Scientist: The target is the DUF4219 domain-containing protein from Penicillium, possibly just one domain of it.

Target sequence: METASILSATKGEKLKDETQWRTWFSRVRTYAKQKDVWELCDPDAVTAEVAAASPESERLTIRPEPRTKPRVPAYPEEGDAEEKRTWRDRMDLFKIEHSNWQIETKGLNDVNDFISTYIDPVHYLEVSPLETPYERLVYLKSRFGETVAYREEIRMKWRYFST

Starting minibinder sequence: SKEDMKLVLIKAYHVYFFIFFKKNTGNPERKKKYIKKGKKIAKEIAAYKDQLSERQLSMLKEMEEELQ

Predicted complex (target, then binder):
Amino acid sequence: METASILSATKGEKLKDETQWRTWFSRVRTYAKQKDVWELCDPDAVTAEVAAASPESERLTIRPEPRTKPRVPAYPEEGDAEEKRTWRDRMDLFKIEHSNWQIETKGLNDVNDFISTYIDPVHYLEVSPLETPYERLVYLKSRFGETVAYREEIRMKWRYFST
Amino acid sequence: SKEDMKLVLIKAYHVYFFIFFKKNTGNPERKKKYIKKGKKIAKEIAAYKDQLSERQLSMLKEMEEELQ
Repeated sequence: METASILSATKGEKLKDETQWRTWFSRVRTYAKQKDVWELCDPDAVTAEVAAASPESERLTIRPEPRTKPRVPAYPEEGDAEEKRTWRDRMDLFKIEHSNWQIETKGLNDVNDFISTYIDPVHYLEVSPLETPYERLVYLKSRFGETVAYREEIRMKWRYFST
Repeated sequence: SKEDMKLVLIKAYHVYFFIFFKKNTGNPERKKKYIKKGKKIAKEIAAYKDQLSERQLSMLKEMEEELQ
């Protein structure tokens, strides 16, 4: 397979500790932007609910909701011609939504694989339970990067647990 | 053991993150998912109760309460 060749071709240093954080994070961000999913992965972004609860003076990047798998419209077996025409219109929309969902999902999976490829194996146990690139980047930034104030509580509670 | 405690510390970090994620999502289905994940990992930490300090046991109880 080309996995080892791909790693060699990128020449990226794996994230082991904080000394590689800035360069590593920049590479992940660039890759996620190329996949058009950076907004879903950005560890500094917050939900709309957190932003709405924030002080008026604070500027926050809003994380959009990931697309959900669309449902296939049910065919109206007992419907009249207008109901069947409406179903056809809904079916046409479904096809577009499904394609967009597939593209986004693949992009997110590719970023997850990129993260797994470019972290030092010593971190695999820590990262494997985190299913999305967002969760992984929030975690890794809290360990090796500079975290935002509202997430500092996590780091402090964990530090206290560790003593 | 030293290796058991290393594993427990990783699990504790995850629990704190799942508590954070459940507090910071408006999506009810994601909130339920984060609570479920956090509960599972807190239960795994509880399997090491004999190796936890009194402080750590108190903190584990707090984790479990946050995940209600």

All structures and effects on binding discussed here come from computational prediction, not laboratory measurement.

Does the binder mutation F18L leave binding intact?

Colleague: No, it is predicted to impair binding. F18, in the binder's first helix, rests against target L130. With leucine, the model cannot place the binder reliably, so the new contacts are unknown. Leucine is still hydrophobic, which suggests that the ring's size or flat shape matters. F18 stays.

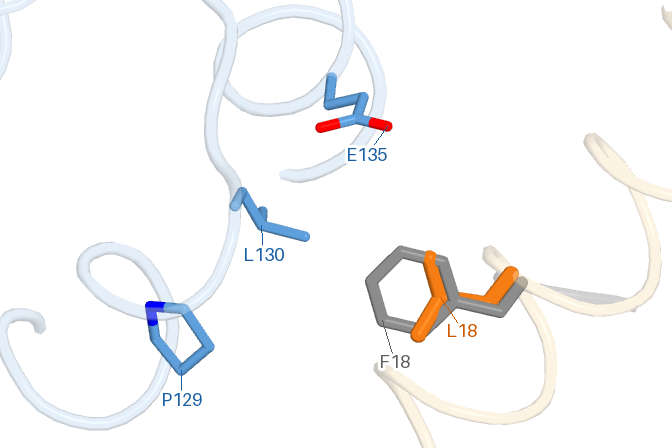
F18L near target P129, L130 and E135, with the old side chain gray, the new one orange and target residues blue. Only one of the repeated predictions is pictured each time, with dashes for its possible hydrogen bonds; the discussion ignores those that don't recur across predictions.

Scientist: What verdict would you give L9V with I10G?

Colleague: Neutral; predicted binding is flat. In the first helix, L9 touches target F161 and S162 and makes a backbone hydrogen bond to W158. Valine touches all three without that bond, while glycine gives up I10's contact with target E126. The lost interactions seem dispensable, but the parent sequence, our best so far, stays unchanged.

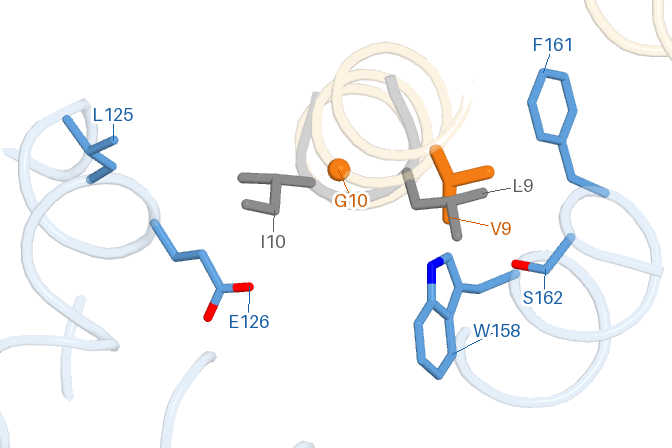
L9V and I10G with target L125, E126, W158, F161 and S162.

Scientist: After F17K and F18W, how well does this binder bind?

Colleague: Less well than before, the model predicts, and it finds no dependable arrangement for the complex. Binder F17 lies against target V138, Y139, S142 and I154, a largely nonpolar patch where lysine's charge could be costly. Tryptophan might also be too bulky beside target L130. Either could be responsible, and neither is kept.

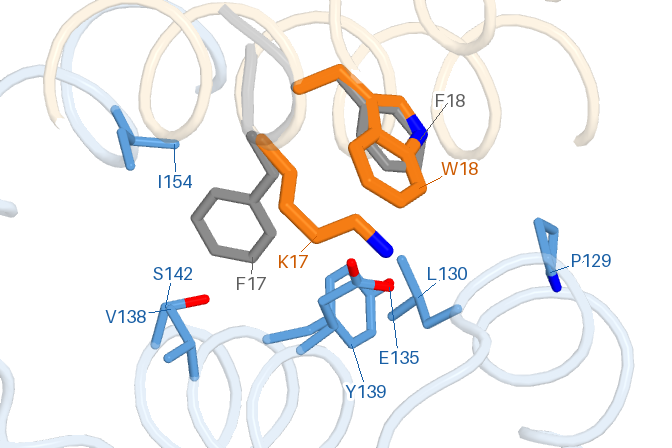
F17K and F18W, laid onto the earlier pose, with target P129, L130, V138, Y139, S142 and I154.

Scientist: Does F17H with K40E give better affinity than the parent sequence has?

Colleague: Yes, far better predicted affinity. Histidine keeps F17's contacts with target Y139 and I154 but leaves V138 and S142, while binder Y13 gains a hydrogen bond to the S142 backbone. The smaller ring may let Y13 settle in. Position 40, in the second helix, has no lasting target contact as lysine or glutamate, though the charge reversal could act indirectly. The credit cannot be divided, and both mutations enter the parent sequence.

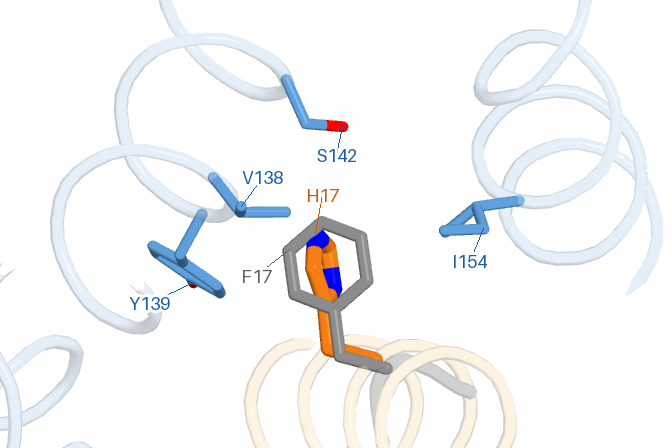
F17H with target V138, Y139, S142 and I154.

Scientist: How does N24F compare with the parent sequence in affinity?

Colleague: It falls far short in the prediction. This loop position touches target V50 with either side chain. Binder H17 gains a hydrogen bond to target S142, but binder F21 loses target Y134, and binder R30 approaches target R63, a like charge. The bulky ring may disturb the loop and its neighbours, so N24 stays.

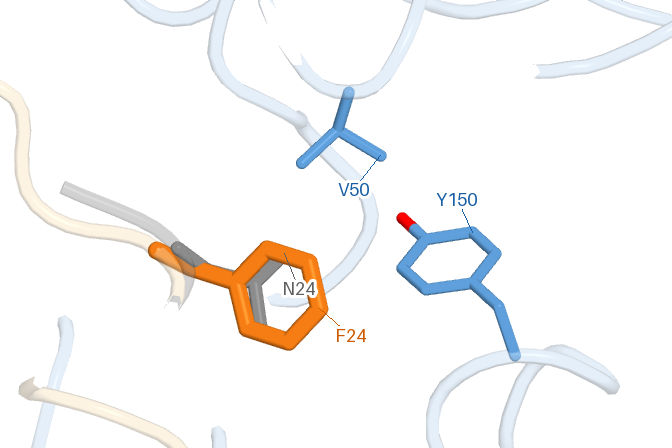
N24F with target V50 and Y150.

Scientist: Do V8L and F21M leave binding intact?

Colleague: No, they are predicted to impair it severely. Both sit in the first helix. Leucine loses V8's contact with target F161, while methionine still reaches target Y134, E135 and V138, as F21 does. Binder H17 trades target I154 for V138, and binder N24 leaves target V50. A flexible chain may brace this area less well than a ring, but V8L could contribute too. Both are dropped.

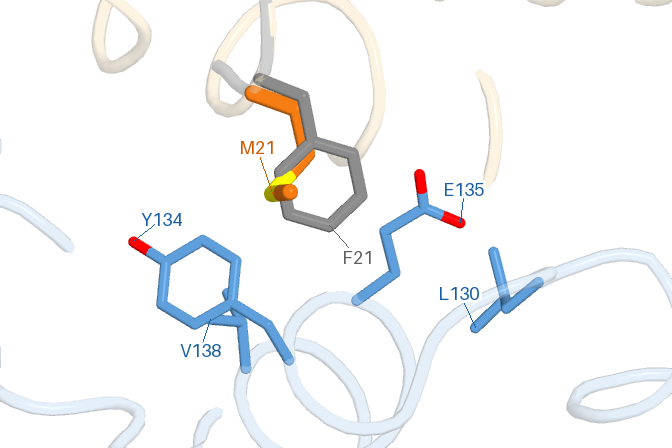
F21M with target L130, Y134, E135 and V138.

Scientist: What is your verdict on F18I?

Colleague: Unfavourable; predicted binding goes down sharply. In this parent sequence, F18 covers target P129 and L130, and isoleucine holds neither. The salt bridge from binder K37 to target E131 also disappears, though binder H17 gains some contact. As with leucine, a shorter aliphatic side chain seems unable to replace the ring against this target loop. F18 is retained.

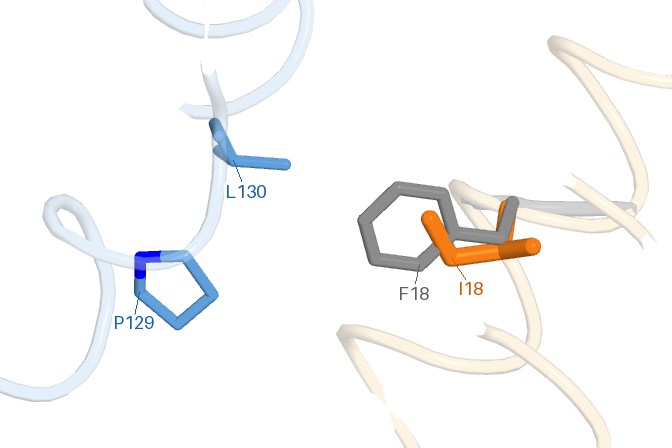
F18I with target P129 and L130.

Scientist: How well does the binder bind after R30A?

Colleague: Much less well, according to the model, which no longer settles on a trustworthy complex. R30, in the second helix, has no persistent target contact in this parent sequence, so contacts do not explain the drop. Its charge may complement nearby target glutamates, or it may support the binder's fold. It stays.

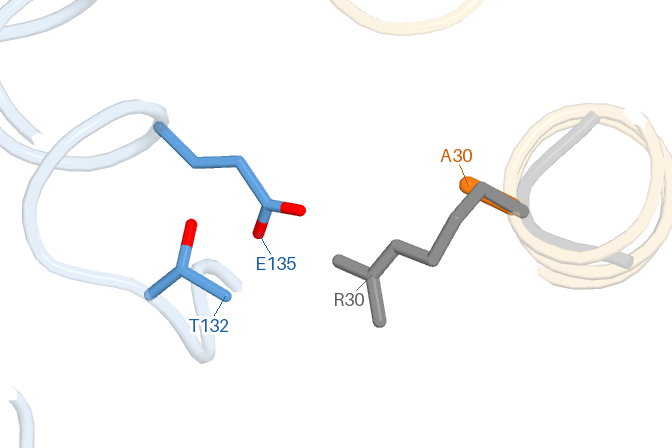
R30A, laid onto the earlier pose, with target T132 and E135.

Scientist: Does H14Q give better affinity than the parent sequence has?

Colleague: Yes, better predicted affinity. H14, in the first helix, hydrogen-bonds to the backbone of target E126 and touches E126, P129 and Y139. Glutamine keeps that bond and the P129 contact, and adds a bond to the target's L125 backbone. Its flexible amide probably suits these backbone groups better than a rigid ring does. Binder Y13, H17 and F21 also gain contacts with target S142, V138 and L130, respectively. H14Q joins the parent sequence.

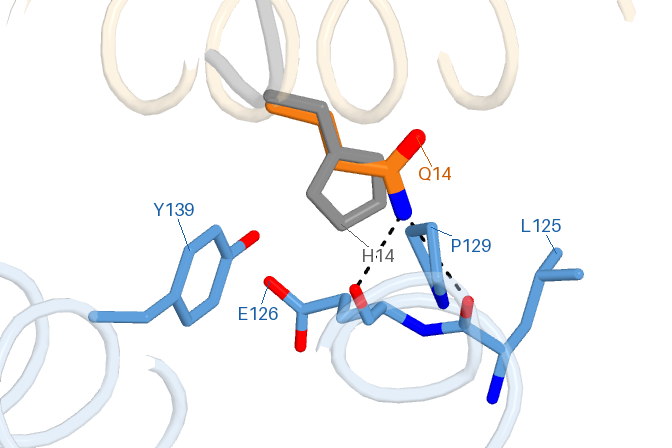
H14Q with target L125, E126, P129 and Y139.

Scientist: How does F21L with K33Y compare in affinity?

Colleague: It is predicted to fall well short. Binder F21 touches target L130, Y134, E135 and V138; leucine keeps only E135. In the second helix, tyrosine replaces K33's salt bridge to target E131 with hydrogen bonds to E131 and the P129 backbone. Binder K37 loses its bridge to E131 too, while binder R30 gains one. Lost nonpolar contact is a plausible cause, but this step cannot separate the mutations. Neither is kept.

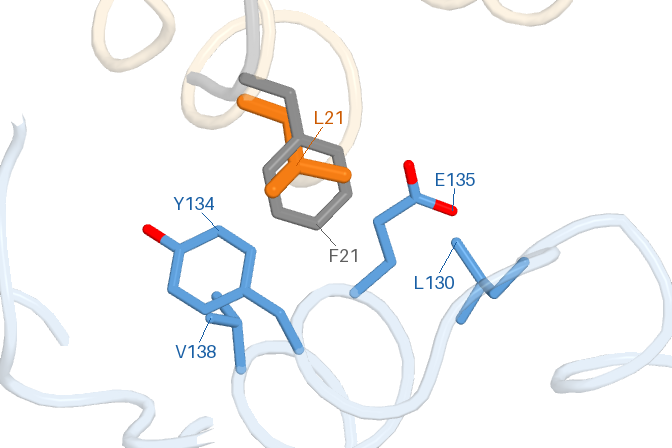
F21L with target L130, Y134, E135 and V138.

Scientist: Does R55F leave binding intact?

Colleague: No, predicted binding suffers badly. From the third helix, R55 hydrogen-bonds to the backbone of target Y160, F161 and T163. Phenylalanine's ring cannot donate those bonds and lies against target K157 instead. The binder shifts, with its D4 and M5 meeting target F161 and its L9 losing target W158 and F161. Arginine appears to anchor the binder at the end of this target helix, and it stays.

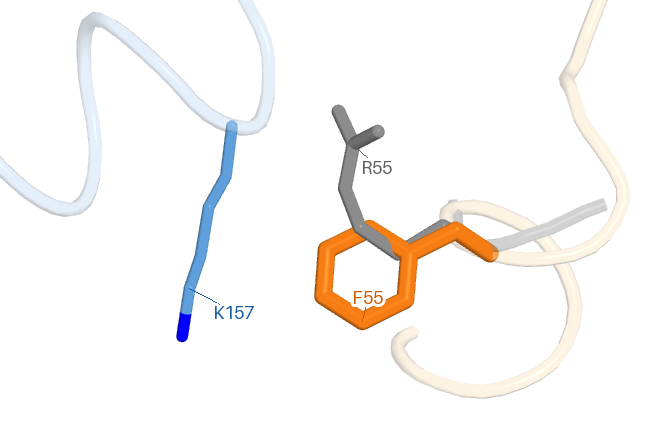
R55F with target K157, the old binder laid onto the new pose.

Scientist: What verdict would you give Y13I with H17Q?

Colleague: Strongly unfavourable; computed binding drops. Binder Y13 touches target Y139, S142, R143, I154 and W158, and hydrogen-bonds to both the side chain and backbone of S142. Isoleucine, lacking the ring and hydroxyl, keeps only Y139 and W158. Glutamine at 17 retains target Y139 and I154 and bonds to S142, but loses V138. Removing tyrosine is the likelier cause, though that is an inference. Both are discarded.

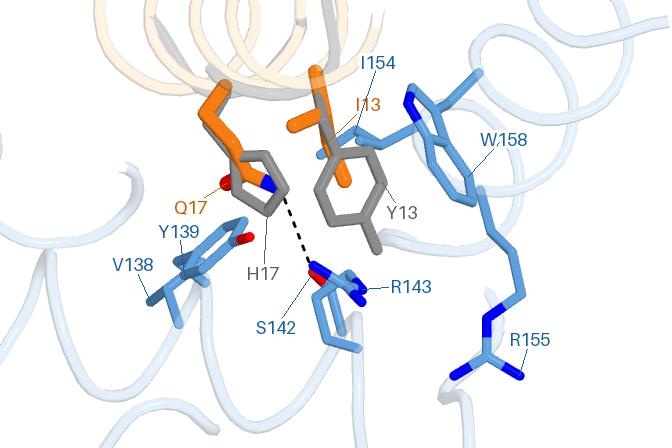
Y13I and H17Q with target V138, Y139, S142, R143, I154 and W158.

Scientist: After Y16F, how well does it bind?

Colleague: About as well as before, by prediction. Either ring at this first-helix position lies against target K157 and W158, and phenylalanine adds F161. Small changes elsewhere go both ways, including the loss of binder R55's bond to the F161 backbone. The hydroxyl seems unnecessary, but without a gain, Y16 stays.

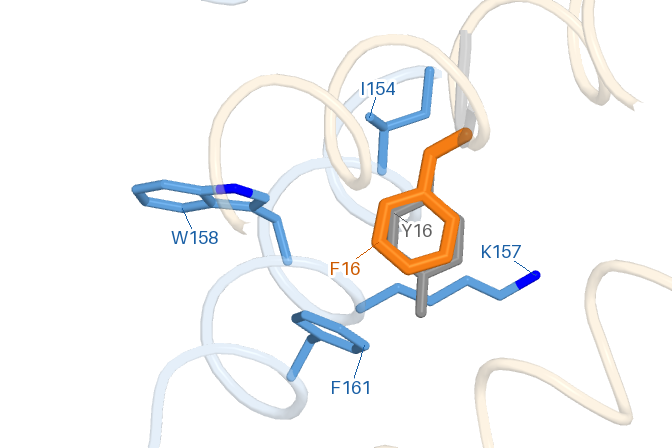
Y16F with target I154, K157, W158 and F161.

Scientist: Does N27D with Y34W improve affinity over the parent sequence?

Colleague: No, predicted affinity is much poorer. Binder N27, in the loop, hydrogen-bonds to target E65; aspartate loses that contact and may be repelled by the glutamate. In the second helix, tryptophan still touches target E135 but loses Y34's hydrogen bond to it. Each mutation removes a bond to an acidic residue, so either could matter. Neither goes forward.

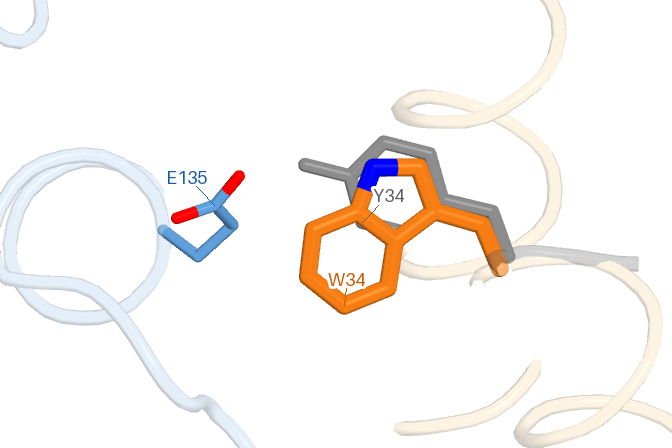
Y34W with target E135.

Scientist: How does I10L with F21D compare with the parent sequence?

Colleague: Its predicted affinity falls far short, and the binder's placement becomes uncertain. I10L is a conservative change beside target E126. F21D puts a negative charge among target L130, Y134 and V138, next to acidic E135. That makes aspartate the stronger suspect, although it is not isolated here. The parent sequence stands.

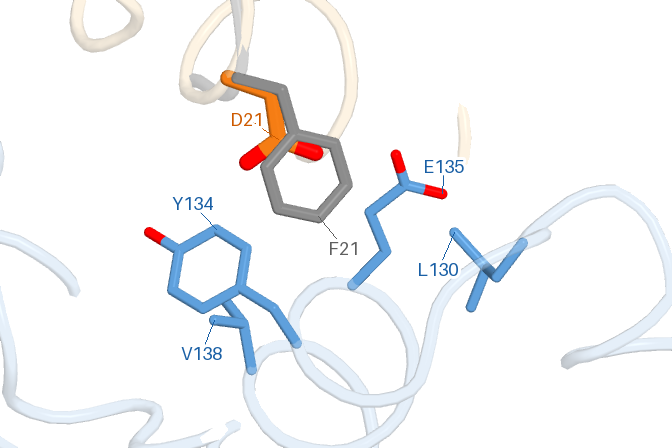
F21D, laid onto the earlier pose, with target L130, Y134, E135 and V138.

Scientist: Does F20Y leave binding intact?

Colleague: Yes, essentially untouched in the model. F20, in the first helix, meets target V138, Y150, R151 and I154, and tyrosine keeps all but R151. The ring probably does the work, with the hydroxyl tolerated but finding no bonding partner on the target. F20 stays.

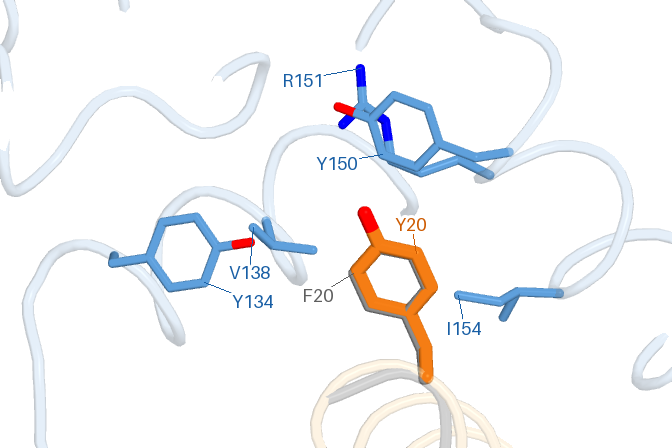
F20Y with target Y134, V138, Y150, R151 and I154.

Scientist: And your verdict on F21H?

Colleague: Unfavourable; predicted binding goes down a long way. Histidine still touches target Y134, E135 and V138 but loses L130. Farther along the helix, binder L9 and Y13 lose some contact with target W158 and S142. A smaller, more polar ring seems a poor match for this mostly hydrophobic site, so F21 remains.

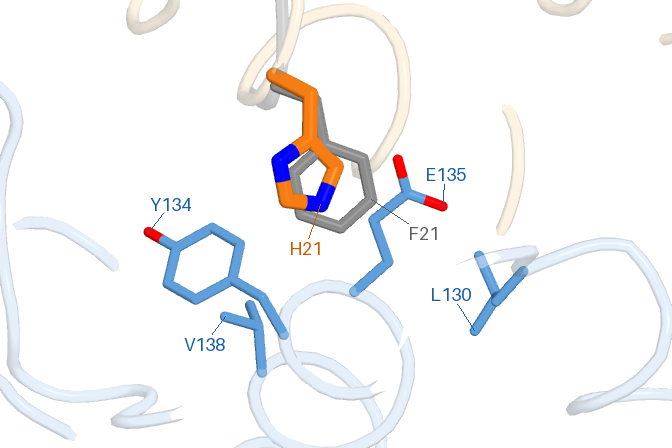
F21H with target L130, Y134, E135 and V138.

Scientist: After G26F and N27H, how well does it bind?

Colleague: Less well than before, the model suggests. In the binder's loop, G26 only grazes target T47 and E49, whereas phenylalanine rests against E49. Histidine reduces N27's hydrogen bond with target E65 to a faint contact, and binder N24 loses target V50. Losing the bond or glycine's flexibility could outweigh the added contact. Both mutations are dropped.

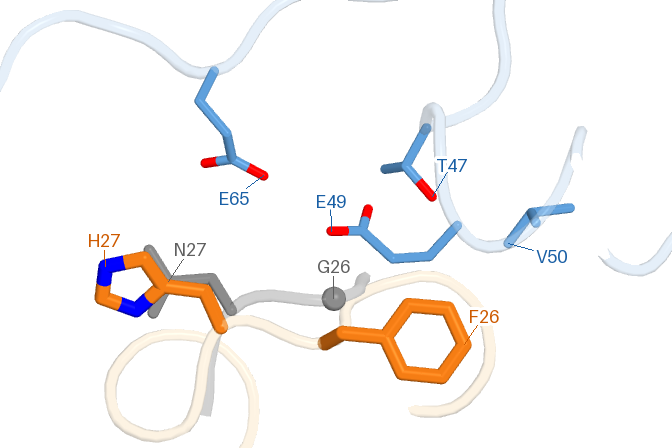
G26F and N27H with target T47, E49, V50 and E65.

Scientist: Does F21L alone give better affinity than the parent sequence has?

Colleague: No, far poorer predicted affinity. Leucine touches only target V138, giving up L130, Y134 and E135, and binder L9, Y13 and N24 lose contacts too. So F21L is damaging even without K33Y. Hydrophobicity alone seems insufficient; the site appears to need phenylalanine's broad, nonpolar ring. F21 stays.

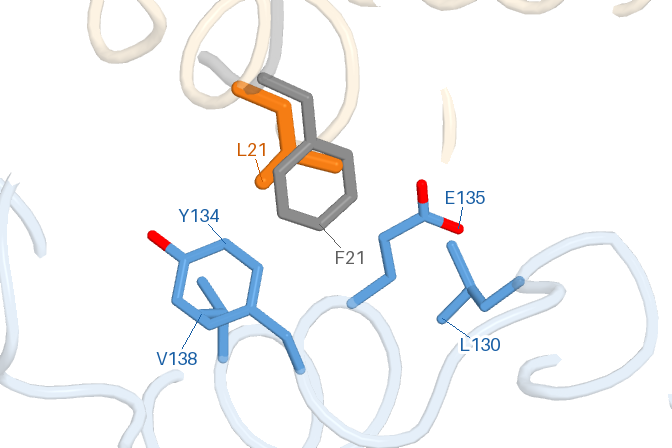
F21L with target L130, Y134, E135 and V138.

Scientist: Which design is best overall?

Colleague: The one carrying H14Q, F17H and K40E. It has a confidently modelled interface and is predicted to bind far better than the start.

Final sequence: SKEDMKLVLIKAYQVYHFIFFKKNTGNPERKKKYIKKGKEIAKEIAAYKDQLSERQLSMLKEMEEELQ

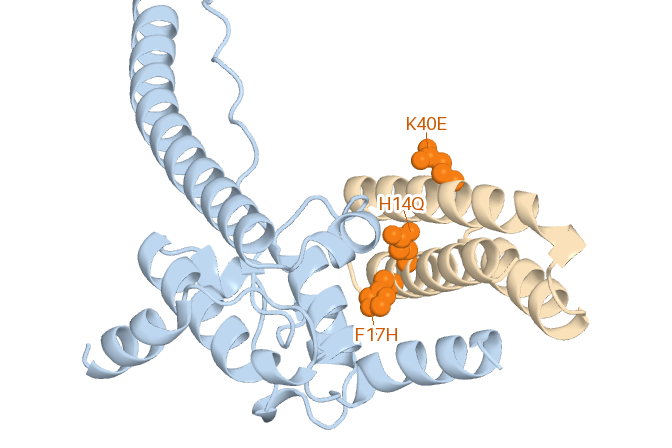
The final complex, with the target pale blue, the binder pale orange and side chains that differ from the start as orange spheres.

Scientist: What does this target want from a binder?

Colleague: The predictions favour a first helix rich in rings: phenylalanine at 18 against target P129 and L130, phenylalanine at 21 against L130, Y134 and V138, and probably tyrosine at 13 bonding to target S142. Binder positions 16 and 20 accept phenylalanine or tyrosine. Glutamine at 14 suits the target's L125 and E126 backbone, and histidine at 17 is favoured together with glutamate at 40.

Around that core, they favour binder R55 bonding to the target's Y160, F161 and T163 backbone, and binder R30, which forms a salt bridge with target E135 in the final model. Binder N27, K33, Y34 and K37 supply hydrogen bonds or positive charge to target E65, E131 and E135, though none is tested alone.

The predictions argue against aliphatic replacements at 18 or 21, polar residues at 21, a bulky ring at 24, and removing either arginine, at 30 or 55.